# Nanobody variants against a methylated-DNA--protein-cysteine methyltransferase

The target is methylated-DNA--protein-cysteine methyltransferase from an unclassified Zixibacteria organism.

Target sequence, possibly a single domain: MKKIYYTAMDTELGKIYLAGSDKGLKKLALHSREWHKFVEKVGKENRAKLVLEEGQLKNILKKLKNYLAGEKVEFKEKLDWEGFTPFQKKVWAQMLKIPYGQTRNYKWLAEKIKIKSPRAVGQACGSNPLPIVVPCHRVIASDGSLGGFGGGLGLKAKLLNLEGK

Starting nanobody, numbered sequentially like the target: QVQLVESGGGSVQAGGSLRLSCAASGVTISKYNMGWFRQAPGKQREFVAAILRGKDETYYADSVKGRFTITRDNAKNTMYLQMDSLKPEDTAVYYCNALNIDSAGNILPYWGQGTQVTVSS

All structures and effects on binding described here come from computation, not from measurement.

## L52I and P109S

How does the nanobody respond to L52I in CDR2 and P109S in CDR3?

The result is a predicted gain, and this variant becomes the parent. Binder residue 52 shifts from the target's L153 to S145. S109 keeps proline's packing against target N161 and G164, adding a hydrogen bond to N161 and a backbone bond with K165. Binder K55 also forms a salt bridge with target D143. The new polar contacts may help, though neither replacement is tested alone.

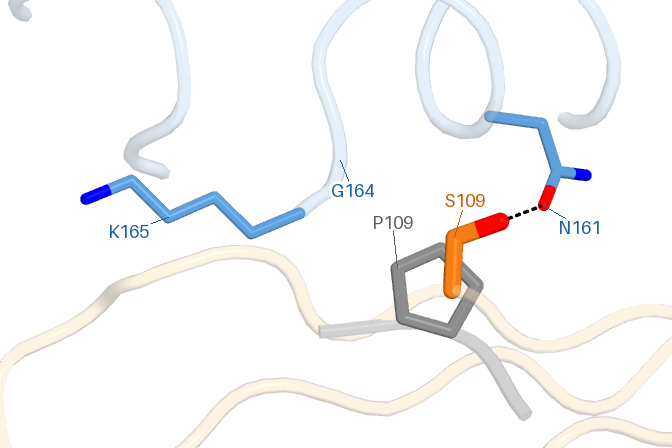
P109S beside target N161, G164 and K165, with the old side chain gray, the new one orange and target residues blue. Only one of the repeated predictions is pictured each time, with dashes for its possible hydrogen bonds; the discussion ignores those that don't recur across predictions.

## N33D, Y59F and L99H

What follows from N33D in CDR1, Y59F in CDR2 and L99H in CDR3?

The variant underperforms badly in silico, and its placement on the target is uncertain. In the parent, N33 bonds to the target's G144 backbone, Y59 rests on L153, and L99 lies against L146, L160 and N161. Bringing a charge or a polar ring near these leucines may be costly.

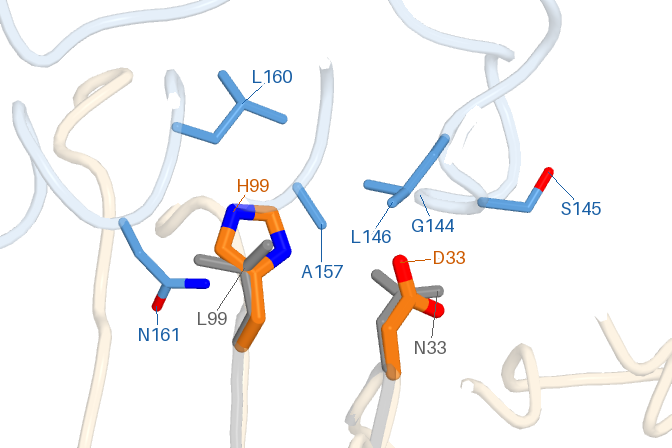
L99H and N33D laid onto the parent's pose, near target G144, L146 and L160.

## Y59G, N106D and S109Q

How does Y59G fare with the CDR3 replacements N106D and S109Q?

A much weaker binder is expected. Glycine gives up tyrosine's packing on target L153, while binder residue 106 stays peripheral. Q109 still bonds to target N161, but the binder's N97 no longer does. Lost packing and a rearrangement around N161 are both plausible causes.

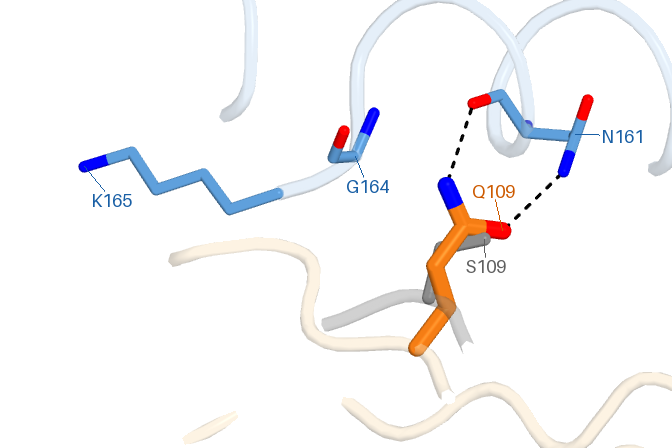
S109Q with target N161, G164 and K165.

## G54P and N106R

What do G54P in CDR2 and N106R in CDR3 do together?

They bring a large predicted loss, although neither position makes much contact before or after. Binder N33 and R53 lose contacts with target G144, and I52 slides from S145 to L146. Proline restricts the backbone and may distort CDR2.

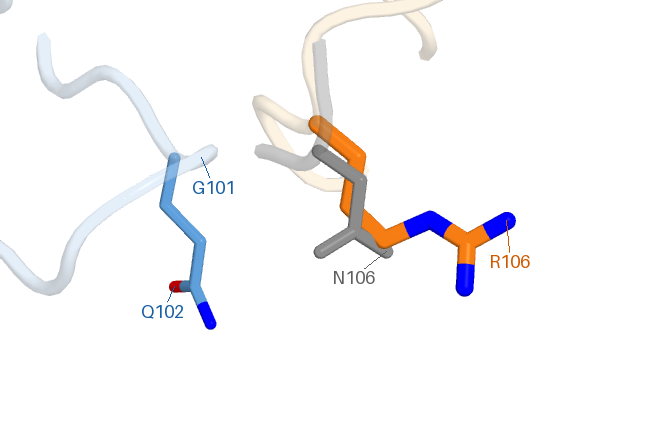
N106R with target G101 and Q102.

## I52Q and A104S

What happens with I52Q in CDR2 and A104S in CDR3?

Predicted binding is essentially unchanged, so the parent stays. Q52 keeps isoleucine's contact with target S145, reaches L153 and uses its amide to bond to the L146 backbone. Binder residue 104 only grazes target Q102 and R104 either way. The added contacts bring no evident benefit here.

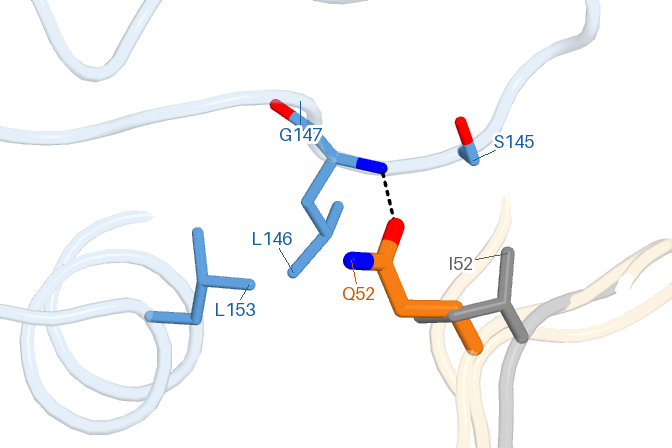
I52Q with target S145, L146, G147 and L153.

## I52L and R53K

How do the conservative CDR2 replacements I52L and R53K compare with the parent?

The variant holds level in silico and is not kept. L52 trades target S145 for L146 and L153, and K53 preserves arginine's bond to the D143 backbone. Binder K55 loses its salt bridge with target D143, which may be dispensable or offset by the new packing.

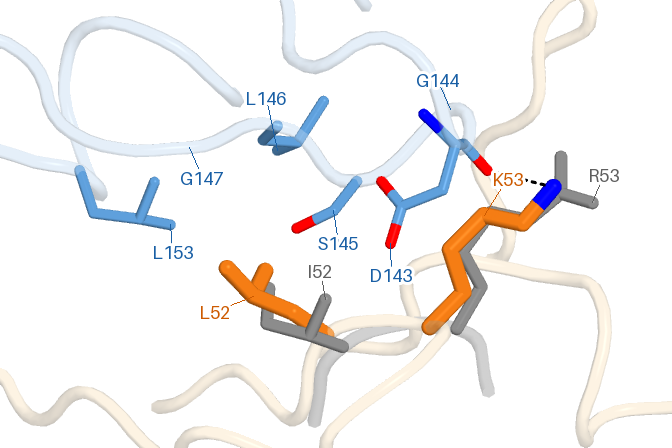
R53K and I52L with target D143, G144, S145, L146 and L153.

## G105S and I107N

What is the effect of G105S and I107N in CDR3?

Binding is predicted to fall sharply, and no reliable bound arrangement emerges. The parent's G105 pairs with the backbone of target T103, while I107 nestles among G101, Q102, T103, L160 and G164. Small, polar asparagine probably fills that site poorly, though serine could also contribute.

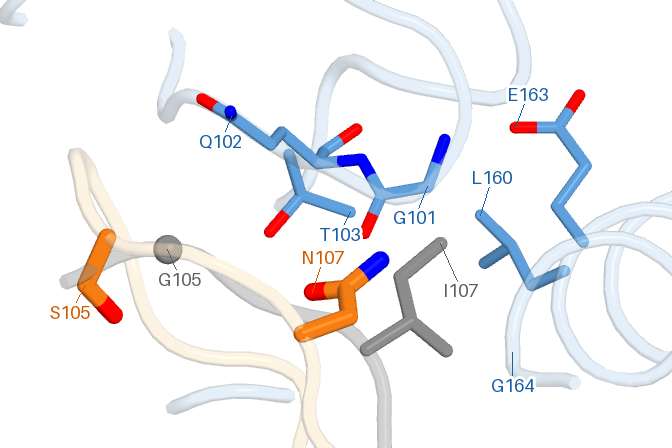
I107N and G105S with target G101, Q102, T103, L160 and G164.

## I52Q, N100G and I101V

How does I52Q fare alongside N100G and I101V in CDR3?

This variant outperforms the parent in silico and takes its place. Q52 again adds packing on target L153 and a bond to the L146 backbone. Binder residue 100 has no lasting contact in either form, and V101 keeps target I140 while releasing T103. Since I52Q with A104S was neutral, the CDR3 replacements may matter, perhaps by easing the loop's shape; their contacts do not explain the gain.

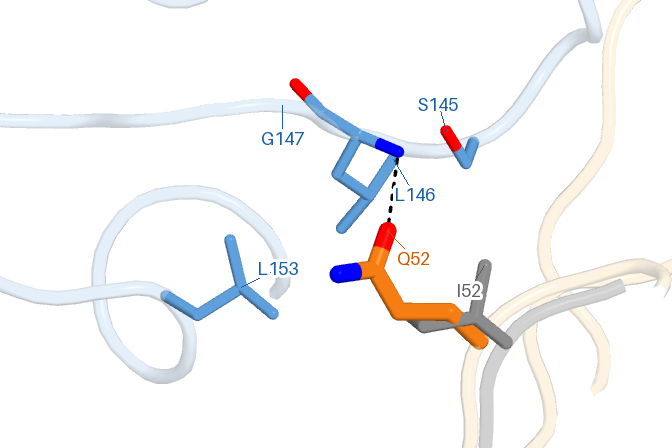
I52Q with target S145, L146, G147 and L153.

## N33H, Q52T and L99W

What comes of N33H, Q52T and L99W, one in each CDR?

The predicted loss is large. H33 retains asparagine's contacts with target G144 and L146, but the shorter T52 loses glutamine's packing and hydrogen bond. W99 still meets target L146, A157 and L160, yet leaves N161, to which binder S109 also stops bonding. The bulky ring may displace CDR3.

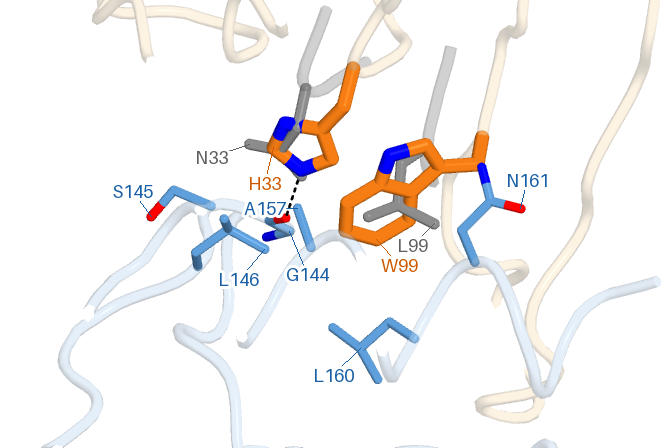
L99W and N33H with target G144, L146, A157, L160 and N161.

## R53H, V101T and I107M

How does R53H in CDR2 combine with V101T and I107M in CDR3?

The variant is expected to be a weaker binder. H53 keeps the bond to the target's D143 backbone but packs less. T101 swaps nonpolar contact with target I140 for a hydrogen bond to T103. M107 preserves its backbone bonds but no longer packs against target G101 and Q102. Looser packing overall may be responsible.

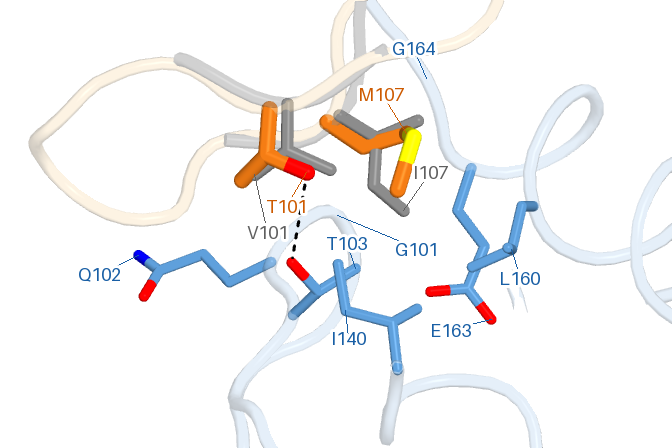
I107M and V101T with target G101, Q102, T103, I140 and L160.

## K55G and L99F

Where do K55G in CDR2 and L99F in CDR3 leave the design?

It underperforms the parent by a wide margin in silico. G55 cannot form the salt bridge with target D143, and F99 keeps L146 and L160 but loses A157 and N161. Every ring tried at binder position 99 accompanies a large loss, suggesting that leucine's shape fits better.

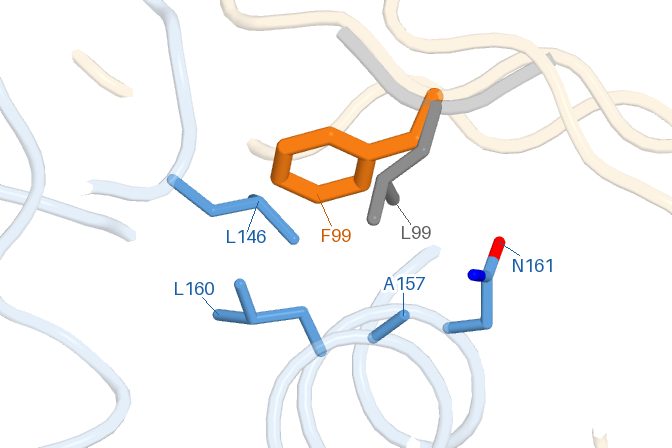
L99F with target L146, A157, L160 and N161.

## N33L and G105T

What results from N33L in CDR1 and G105T in CDR3?

Predicted binding hardly moves, and the parent is retained. L33 exchanges the bond to target G144 for added packing on L153. T105 keeps the backbone pairing with target T103 and adds bonds to Q102 and R104. Binder Q52 meanwhile loses its hold on target L146 and L153, so gains and losses may cancel.

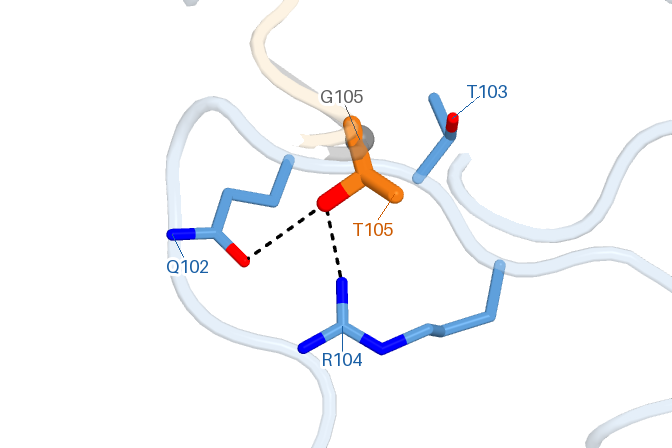
G105T with target Q102, T103 and R104.

## Q52E and N106R

What does Q52E do when paired with N106R?

The variant matches the parent in silico without displacing it. E52 retains contact with target S145 and the bond to the L146 backbone, but leaves L153. R106, like asparagine, merely skims target G101 and Q102. Its apparent tolerance points to G54P as the likelier problem in their earlier pairing.

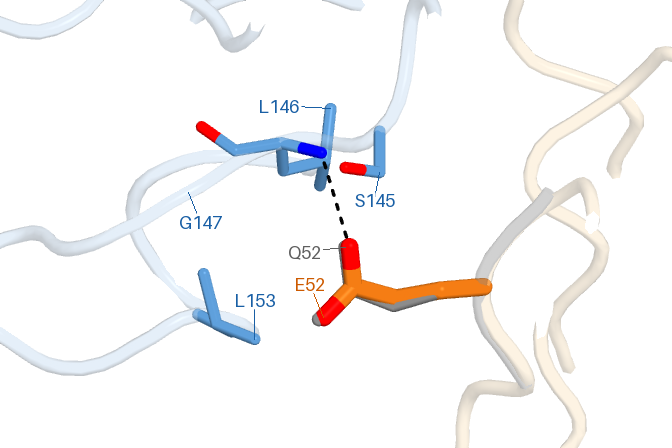
Q52E with target S145, L146, G147 and L153.

## N97T, A104R and S109I

How does CDR3 take N97T, A104R and S109I?

A far weaker binder is predicted. Binder N97 and S109 both bond to target N161 in the parent; T97 falls short, and nonpolar I109 can only pack there. Binder residue 104 stays marginal. Depriving the target's amide of these partners is a likely cause.

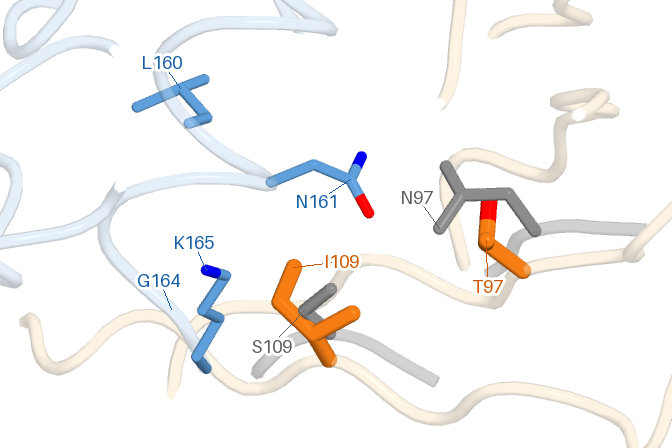
S109I and N97T with target L160, N161, G164 and K165.

## G105T and I107H

What happens when G105T is joined by I107H?

The outcome is a predicted loss. H107 adds bonds to the target backbone at G101, L160 and G164, but gives up packing on Q102 and T103. T105 loses the backbone pairing with target T103. Because G105T is tolerated alongside N33L, histidine is the likelier cause, perhaps by shifting the loop.

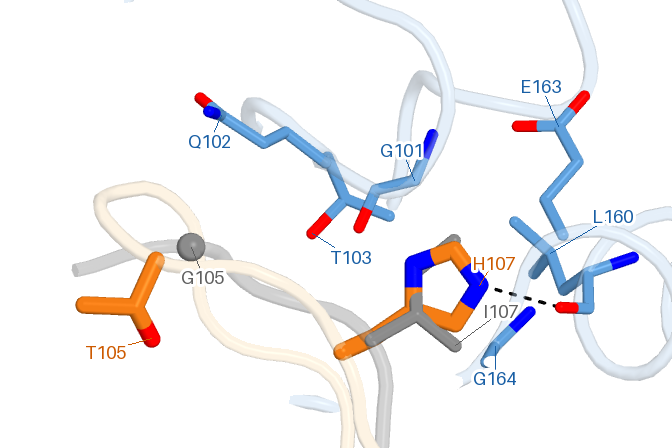
I107H and G105T with target G101, Q102, T103, L160 and G164.

## N33L, R53Q and N97Q

How do N33L, R53Q and N97Q perform together?

They underperform severely in silico. L33 again packs against target L146 and L153. Q53 abandons target D143 for S145 and the L146 backbone, which binder Q52 vacates. The longer Q97 still bonds to target N161, but binder S109 loses packing there. With N33L tolerated earlier, suspicion falls on the new glutamines.

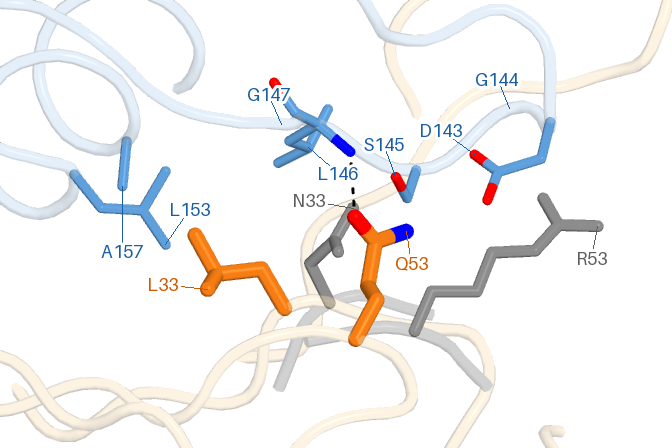
R53Q and N33L with target D143, G144, S145, L146 and L153.

## K55T, Y59K and G105N

What follows from K55T and Y59K in CDR2 with G105N in CDR3?

No clear change is predicted, so the parent stands. T55 drops the salt bridge with target D143, again suggesting that it is optional. K59 packs on target L153 as tyrosine does, presumably through its hydrocarbon stem, and N105 preserves the backbone pairing with T103.

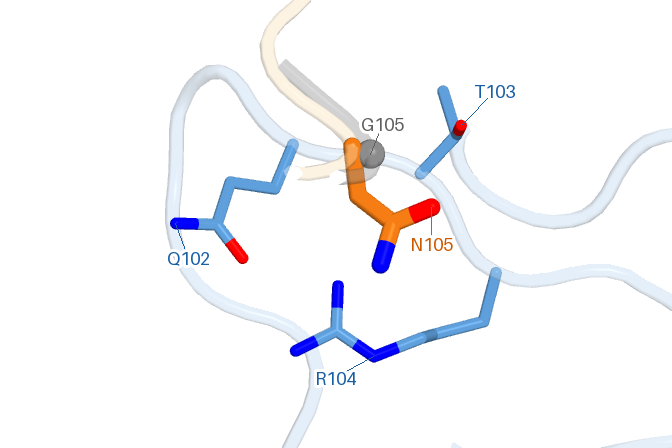
G105N with target Q102, T103 and R104.

## Y59M and G105R

How does the design fare with Y59M and G105R?

Binding is expected to stay about the same, and the variant is not kept. M59 takes over tyrosine's packing on target L153. R105 maintains the backbone bond with target T103 and lies against R104, where packing may offset repulsion between like charges.

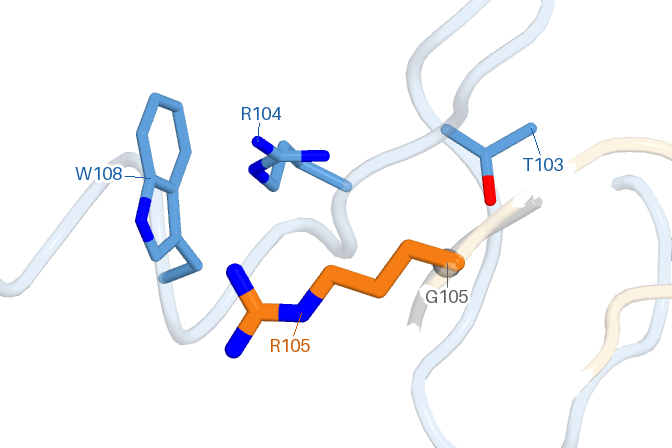
G105R with target T103, R104 and W108.

## The overall best design

The best design carries L52Q, N100G, I101V and P109S relative to the start. It is expected to be a much stronger binder, and its interface is modelled with confidence.

Final sequence: QVQLVESGGGSVQAGGSLRLSCAASGVTISKYNMGWFRQAPGKQREFVAAIQRGKDETYYADSVKGRFTITRDNAKNTMYLQMDSLKPEDTAVYYCNALGVDSAGNILSYWGQGTQVTVSS

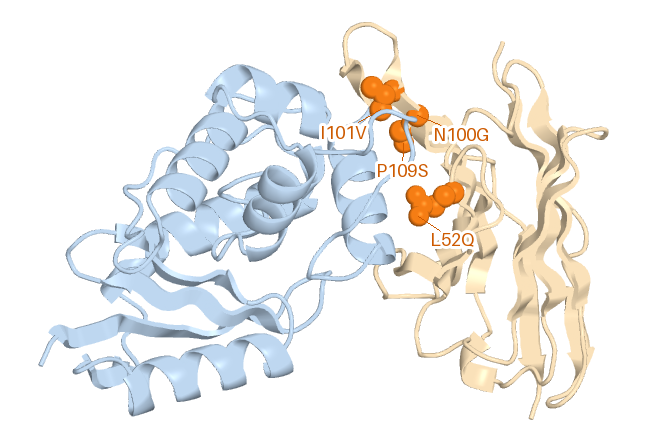
The whole final complex, with the target pale blue, the binder pale orange and side chains that differ from the start as orange spheres.

## What this target wants from a binder

The predictions favor branched, nonpolar side chains at the heart of CDR3: L99 against target L146, A157 and L160, and I107 between the G101–T103 loop and L160 and G164. They also favor the compact polar N97 and S109 as partners for target N161. Every variant that replaces one of these residues underperforms, although always alongside other replacements. Binder V101 covers target I140, while framework residues F37, F47 and W111 rest on the helix running from G154 to N161.

Along the target's D143–L146 loop, the predictions favor a long basic residue at binder position 53 and accept glutamine, glutamate, isoleucine or leucine at 52. Position 33 can be asparagine or leucine, and position 59 can reach target L153 with tyrosine, lysine or methionine. Position 105 binds mainly through its backbone and accepts several side chains, while the K55 salt bridge appears optional.

The modelled results argue against rings at binder position 99, polar residues at 107, larger side chains at 109, proline at 54 and glycine at 59. They also caution against trading snug nonpolar packing for extra hydrogen bonds.